Biochemist: What is the target, and where does the binder sit?

Structural biologist: It is an enoyl-CoA hydratase from Actinomycetes. The binder, a nanobody, is modelled against a mostly helical surface that also takes in some loop residues and the enzyme's C-terminal tail.

Biochemist: Here are the sequences, each numbered sequentially, so antibody numbering schemes don't apply.

Target: MPAVLVERDGEITTLTLHRPDALNTLNVDLVRELTDALDAVDEDPGCRVVILTGSGRAFCAGLDLNGYDDDDLDAEQGGVIPMFERQQDIAGLALRLHGLRQPVITAVNGPAAGGGLALVCASDIRIGSTSSVYAVGFIRAGFSACDIGVSWLLPRLVGTGRAHELMLTGRKFTAVEAERYGLLVDLAEPEELLERARSTARAILANPPLSVELTKVGMWAAVESDSFSATVEFENRQQMITAMTEDRGEATAAFLEKRAPRYRRR

Starting nanobody: QLQLVESGGGLVQAGGSLRLSCTASGSTFNMGWFRQGPGKEREFVAFIGVKSGSTYYADSVKGRFTISRDNAKNTLYLQMNSLKSEDTAVYYCAALSWGRRGGVNLHWGKGTRVTVSS

Predicted complex (target, then binder):
């Protein structure tokens, strides 16, 4: 049984964490398979939007401490280097989601804790089931809460004051709280969650492919920049690219003609 | 590194014509022209889709400028007719190429000067 399911529907790829009996906890197999799926999607010219979700009752309950130890012979050999490489592989998931060419919509179907919450934070758009529950969780397991990009991502999503409270306490918080804090953009009943994510994906698909990709590059570059004027200069250079695309002209023509646009990613 | 080499600039009387050329050293999917007048920002002039052959123009040059491309020579042309003093600028060839992992790279030539005397 694969630990990650990959389903393509038109220009949307859905990645489903698939260890339901283990609450989709991160083990060696799931980390490897998700890494490979993200790399494949990044290079797939037919994929324009990614949806990330979990199977069963959880999204991802964090690191599988038992399964990961069992599945990694290098850790059993006791070296600091093998533990560091495992840490890099796990943290690499957040970097891959963040840097993916396509927008990532995470449909949080249930509990998201520790590494699971980190994956939620690393996506571009987050929609939660009304039954979803969240926890940073790392500190309650005896680790630093500064892990898998959370210390950079969470304050930028919910504000530093709330992020620090969640990170230092490790407390659970509800879907309603997550939406109120700004982590989630929308809530849906469990049976409607995936369709709500697909609806958001279709709204993105209505826009030109290269413009969407440049928007994702630009929005994160702006968050990382210390300089407003440098940000504007970057925006101006990137906007010259869209001025030279056929799809920009198609977007205008389709709007004025009140028809669906037909984009060719050129 | 993809290189764009322009030629054909010069001095011309108002109402006259010039033809600009730009040769690309590698693969591109769209090519075009921008210009920068004295004390002004660089502005879009025209582009052509390499695969489609479709052409696109700024309003200020429609009907006066014609963009074309010789696919065999990988060379872009801009035929500029009915030139006006406000067309005085450095003209830059620009091209889009595919980058790693589906990214897009914008390339610039060094520019060729066009001066329209009244």
């Amino acid at each position: 049984m694969p630990a990650v399911l990959v389903e393509r529907d038109g220009e949307i790829t859905t990645l489903t964490l698939h260890r339901p009996d283990a609450l989709n906890t991160l083990n060696v197999d799931l980390v490897r398979e998700l890494t490979d799926a993200l790399d494949a999607v990044d290079e797939d010219p037919g994929c324009r939007v990614v949806i990330l979700t979990g199977s069963g009752r959880a999204f991802c309950a964090g690191l599988d401490l038992n399964g990961y130890d069992d599945d990694d012979l290098d850790a059993e050999q006791g070296g600091v280097i093998p533990m560091f490489e495992r840490q890099q592989d796990i943290a690499g998931l957040a970097l891959r989601l963040h840097g993916l060419r396509q927008p990532v919509i995470t449909a949080v179907n249930g509990p998201a804790a520790g590494g699971g919450l980190a994956l939620v934070c690393a996506s571009d758009i987050r929609i939660g089931s009304t039954s979803s529950v969240y926890a940073v969780g790392f500190i309650r397991a005896g680790f630093s809460a500064c892990d898998i990009g959370v210390s950079w991502l969470l304050p930028r999503l919910v504000g530093t004051g709330r992020a620090h409270e969640l990170m230092l306490t490790g407390r659970k918080f509800t879907a309603v709280e997550a939406e109120r804090y700004g982590l989630l953009v929308d809530l849906a009943e469990p049976e409607e969650l995936l369709e709500r994510a697909r609806s958001t994906a279709r709204a993105i698909l209505a826009n030109p492919p290269l413009s969407v990709e440049l928007t994702k590059v630009g929005m994160w570059a702006a968050v990382e920049s210390d300089s407003f004027s440098a940000t504007v200069e970057f925006e101006n250079r990137q906007q010259m690219i869209t001025a030279m695309t056929e799809d920009r002209g198609e977007a205008t023509a389709a709007f004025l003609e009140k028809r669906a646009p037909r984009y060719r990613r050129r | 590194q993809l290189q764009l080499v322009e030629s054909g600039g010069g001095l011309v009387q108002a109402g006259g014509s010039l033809r600009l050329s730009c040769t690309a050293s590698g693969s591109t999917f769209n090519m075009g022209w921008f210009r920068q007048g004295p004390g002004k920002e660089r502005e879009f002039v025209a582009f052509i889709g390499v695969k489609s052959g479709s052409t696109y123009y700024a309003d200020s040059v429609k009907g006066r400028f014609t963009i074309s491309r010789d696919n065999a020579k990988n060379t872009l042309y801009l035929q500029m007719n009915s030139l006006k003093s406000e067309d005085t600028a450095v003209y830059y060839c620009a091209a889009l190429s595919w980058g790693r992992r589906g990214g897009v790279n914008l390339h610039w030539g060094k520019g060729t000067r066009v001066t329209v005397s009244s």

How are the designs judged?

Structural biologist: Each is compared with the incumbent, the best design so far. All structures and outcomes here are computed, and none comes from a laboratory measurement.

Biochemist: Take F47S. What does the binder's Phe47 touch?

Structural biologist: It rests against the target's Met244, Thr245 and Glu246. Serine is predicted to diminish binding sharply. No reliable pose emerges, probably because such a small, polar side chain cannot replace the ring's broad packing surface.

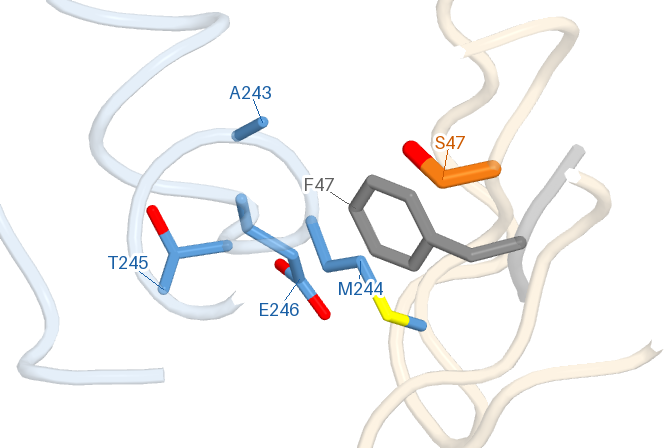
F47S beside target residues Ala243 to Glu246, with the old side chain gray, the new one orange and the target's residues blue. The close-ups each come from a single predicted structure, whose polar contacts are dashed; the text counts only contacts that most of the models share.

Biochemist: What about G32V?

Structural biologist: The binder's Gly32 only grazes target Met244. Predicted binding is greatly diminished, and the nanobody cannot be placed with confidence. There may be no room for a branched side chain.

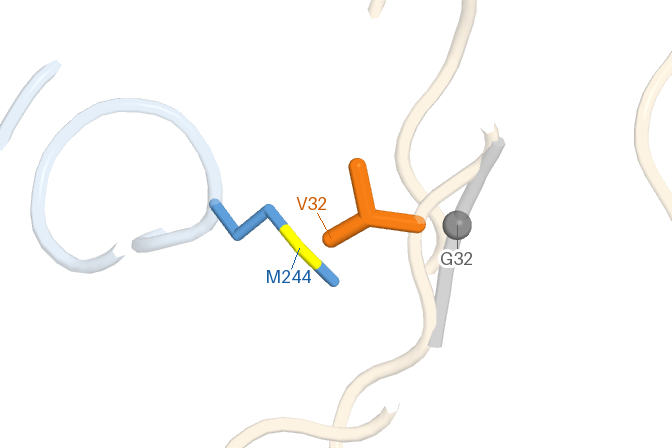
G32V laid onto the incumbent's pose, with target Met244.

Biochemist: And A94Y?

Structural biologist: Binder Ala94 lies against that same methionine. Tyrosine is predicted to diminish binding severely, leaving no dependable pose. Its ring plausibly overfills a space suited to a methyl group.

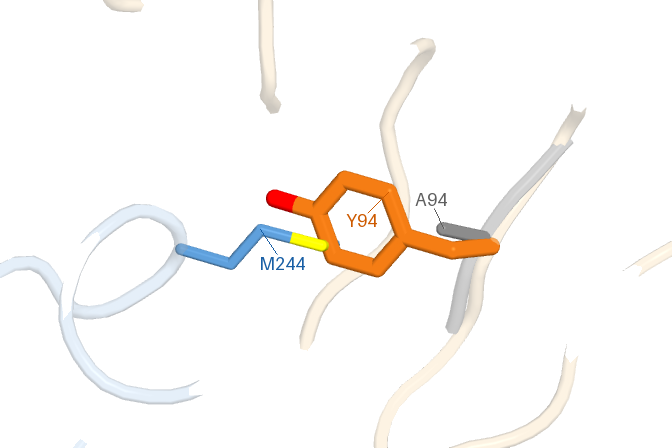
A94Y overlaid on the incumbent's pose near target Met244.

Biochemist: How does A94F compare?

Structural biologist: It replaces the same alanine next to target Met244, and it too should greatly diminish binding, according to the prediction. The pose is again uncertain. Phenylalanine lacks tyrosine's hydroxyl, so bulk is the likelier problem in both designs.

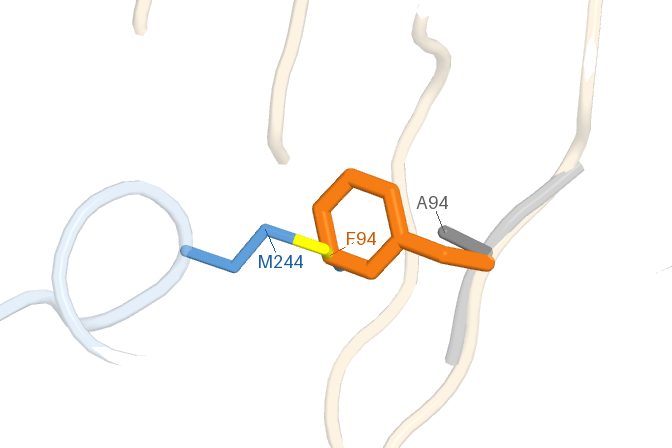
A94F placed on the incumbent's pose beside target Met244.

Biochemist: What happens with L106D?

Structural biologist: The binder's Leu106 makes a hydrophobic contact with target Ile241. Aspartate is expected to diminish binding steeply. No convincing complex forms in the model, perhaps because burying a carboxylate against a nonpolar surface is costly.

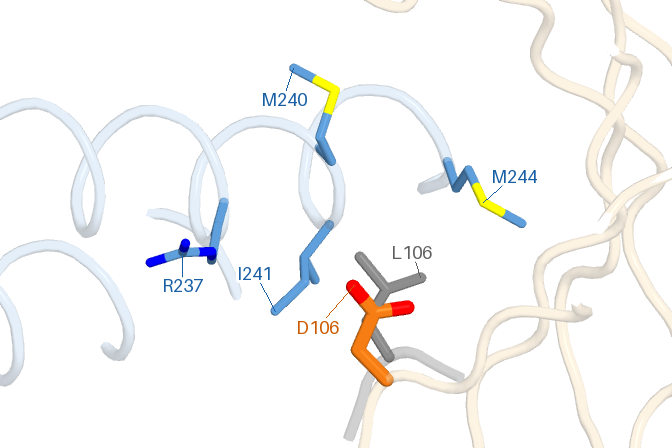
L106D laid onto the incumbent's pose, with target Arg237, Met240, Ile241 and Met244.

Biochemist: And F29A?

Structural biologist: Binder Phe29 leans on Arg266, the target's last residue. With alanine, computed binding is much diminished and the placement becomes unreliable. An aromatic ring can lie favorably along an arginine, and a methyl group probably cannot reach it.

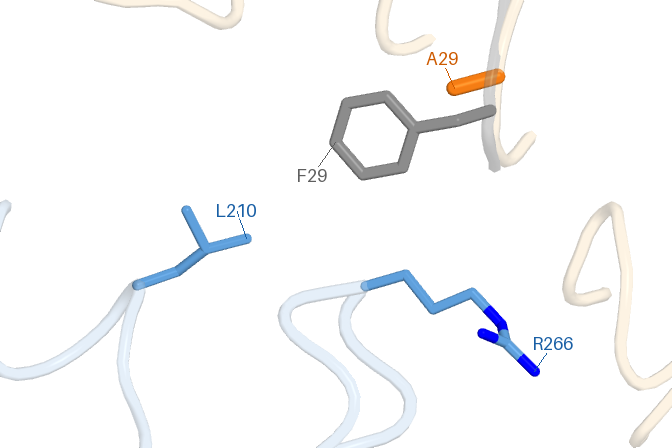
F29A overlaid on the incumbent's pose, with target Leu210 and Arg266.

Biochemist: What does R101K do?

Structural biologist: The binder's Arg101 forms a salt bridge with target Asp42. Lysine leaves predicted binding essentially unchanged. It keeps the bridge, packs against Asp42 and makes a backbone hydrogen bond to the target's own Arg101. Either positive residue seems to serve, and the starting design remains the incumbent.

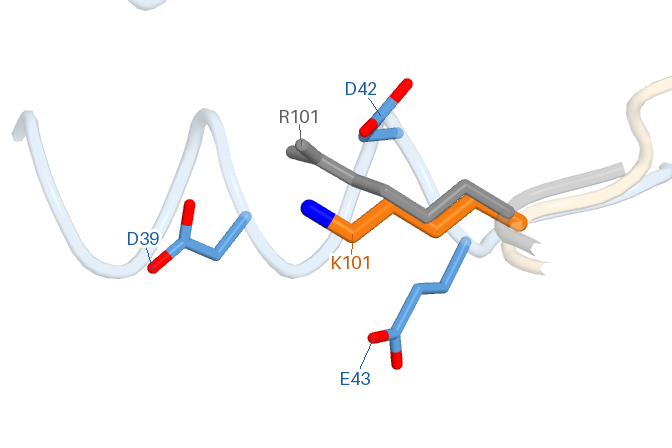
R101K with target Asp39, Asp42 and Glu43.

Biochemist: Next door, what about G102Q?

Structural biologist: Binder Gly102 hydrogen-bonds through its backbone to target Arg265. Glutamine is predicted to boost binding, so this design becomes the incumbent. The backbone bond survives, and the new side chain meets the target's Glu43, Pro45 and Arg101. The binder's Arg101 also gains a hydrogen bond to the backbone of target Gly99. The benefit likely comes from covering more surface while keeping the existing bond.

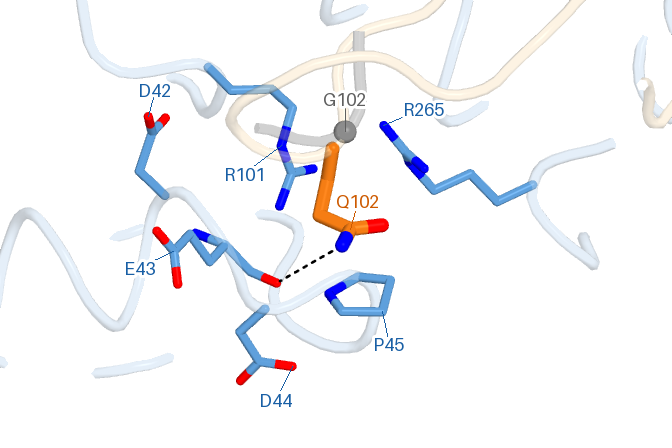
G102Q with target Glu43, Pro45, Arg101 and Arg265.

Biochemist: On that background, how does K51E fare?

Structural biologist: The binder's Lys51 sits near target Arg266, placing two positive charges together. Reversing the charge boosts predicted binding, and the substitution is carried forward with G102Q. Glu51 forms a salt bridge with Arg266, apparently turning repulsion into attraction.

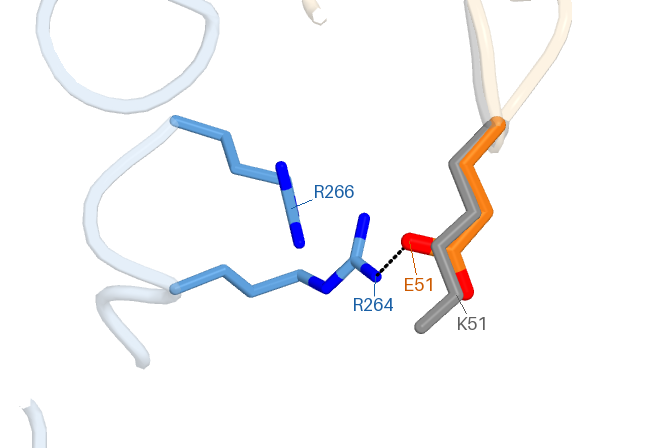
K51E with target Arg264 and Arg266.

Biochemist: And G103R?

Structural biologist: Binder Gly103 makes only glancing contact with target Arg101. Arginine is expected to boost binding, and it joins the incumbent. It forms a salt bridge with target Asp42, hydrogen-bonds to the backbone of target Gly99 and lies against target Arg101, despite their like charges.

Elsewhere, the binder's Arg101 gives up its hydrogen bonds to target Gly99 and Arg101. Binder Val104 gains contact with target Ile241, while binder Phe47 loses contact with target Ala243. The new interactions presumably outweigh the losses and the repulsion.

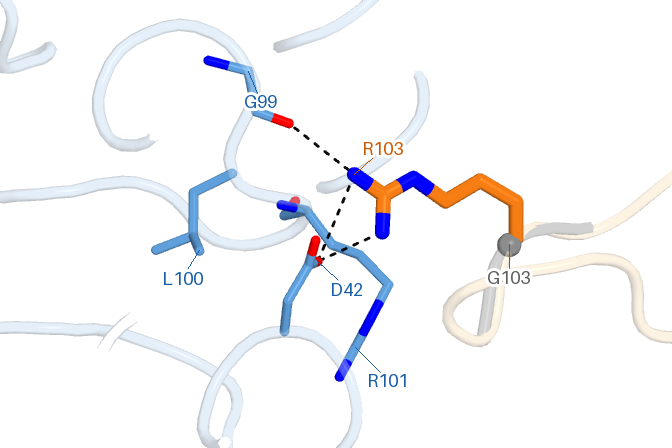
G103R with target Asp42, Gly99, Leu100 and Arg101.

Biochemist: What does G32L do in this incumbent?

Structural biologist: Binder Gly32 still just brushes target Met244. Leucine is predicted to diminish binding heavily. It does pack against Met244, and binder Leu106 now reaches that residue too, so the contacts alone don't explain the result. Together with the valine design, it suggests that added bulk strains the local fit, or that the backbone needs glycine.

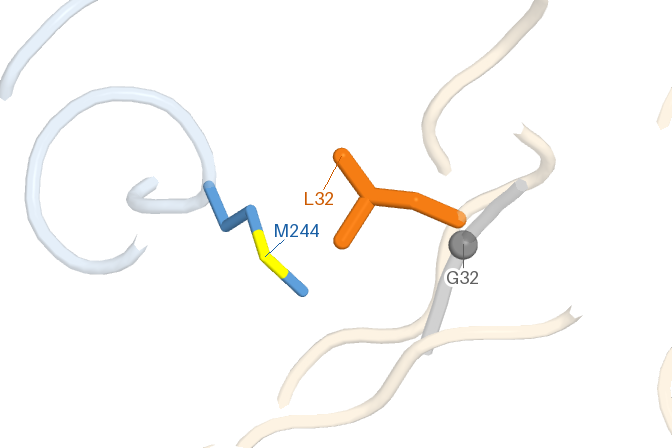
G32L beside target Met244.

Biochemist: How about L96N?

Structural biologist: Binder Leu96 nestles against target Ile241 and Met244. Modelled binding is strongly diminished by asparagine. The new side chain hydrogen-bonds to the backbones of both residues, and binder Asn30 picks up packing against Met244. Those bonds probably fail to repay the lost hydrophobic contact and the cost of stripping water from an amide.

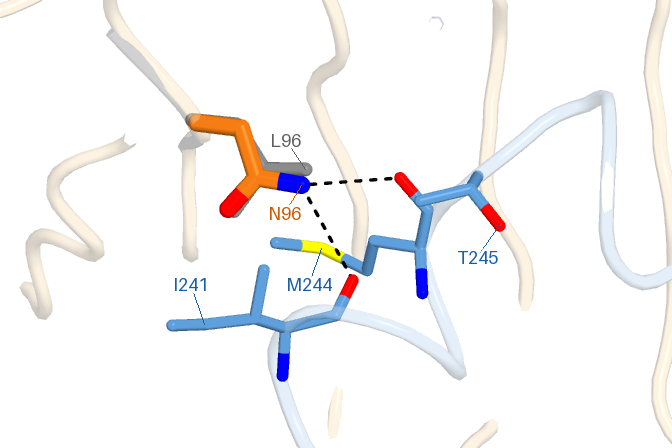
L96N with target Ile241, Met244 and Thr245.

Biochemist: And F29P?

Structural biologist: This replaces the binder ring that rests on target Arg266. Proline is predicted to diminish binding by a wide margin, and it finds no consistent partner. Binder Trp98 loses target Leu210, and binder Val104 loses target Ile241, although Trp98 gains target Arg266 and binder Phe44 gains target Ala243. Proline may reshape the loop, but the missing ring is the explanation it shares with alanine.

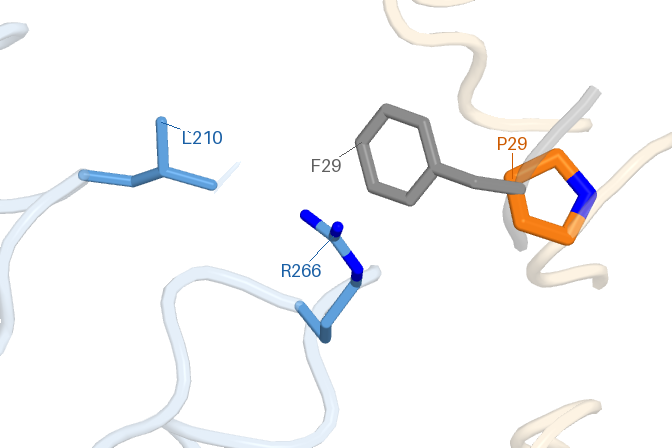
F29P with target Leu210 and Arg266.

Biochemist: What about W98R?

Structural biologist: Binder Trp98 spans target Leu210 and Arg265. Arginine diminishes predicted binding, though less drastically than that proline. It hydrogen-bonds to the backbone of Arg265 but brings a like charge close to it. The tryptophan's packing is gone, as is the contact between binder Val104 and target Ile241. Repulsion and lost packing may both contribute.

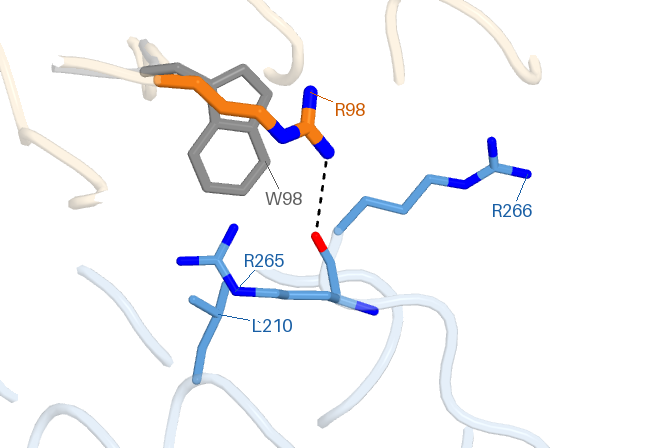
W98R with target Leu210, Arg265 and Arg266.

Biochemist: Which design is best overall?

Structural biologist: The one carrying K51E, G102Q and G103R. Together they are predicted to boost binding greatly over the start, and the interface is modelled with confidence.

Its sequence is: QLQLVESGGGLVQAGGSLRLSCTASGSTFNMGWFRQGPGKEREFVAFIGVESGSTYYADSVKGRFTISRDNAKNTLYLQMNSLKSEDTAVYYCAALSWGRRQRVNLHWGKGTRVTVSS

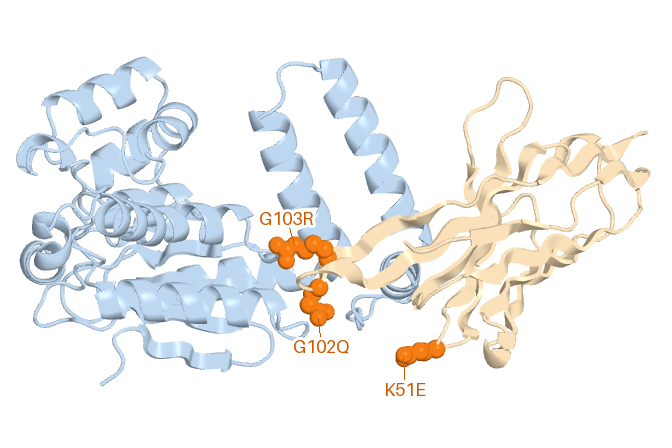
The whole final complex, with the target pale blue, the binder pale orange and the side chains that differ from the start as orange spheres.

Biochemist: So what does this target want from a binder?

Structural biologist: The predictions favor a hydrophobic core over the target's Met240, Ile241 and Met244. On the binder, that means an aromatic ring at 47, leucines at 96 and 106, and small residues at 32 and 94. The binder's Phe34, Val104 and Trp108 also pack there, while its Ser52 and Tyr56 meet target Glu246, but no substitution tests those positions.

At the target's arginine-rich tail, the predictions favor binder aromatics at 29 and 98 and a negative charge at 51. Near target Asp42, they favor arginine or lysine at binder position 101, glutamine at 102 and arginine at 103.

They argue against adding bulk at 32 or 94, swapping core hydrophobic residues for polar ones even when hydrogen bonds result, removing the ring at 29, and placing positive charge at 51 or 98, beside the target's terminal arginines.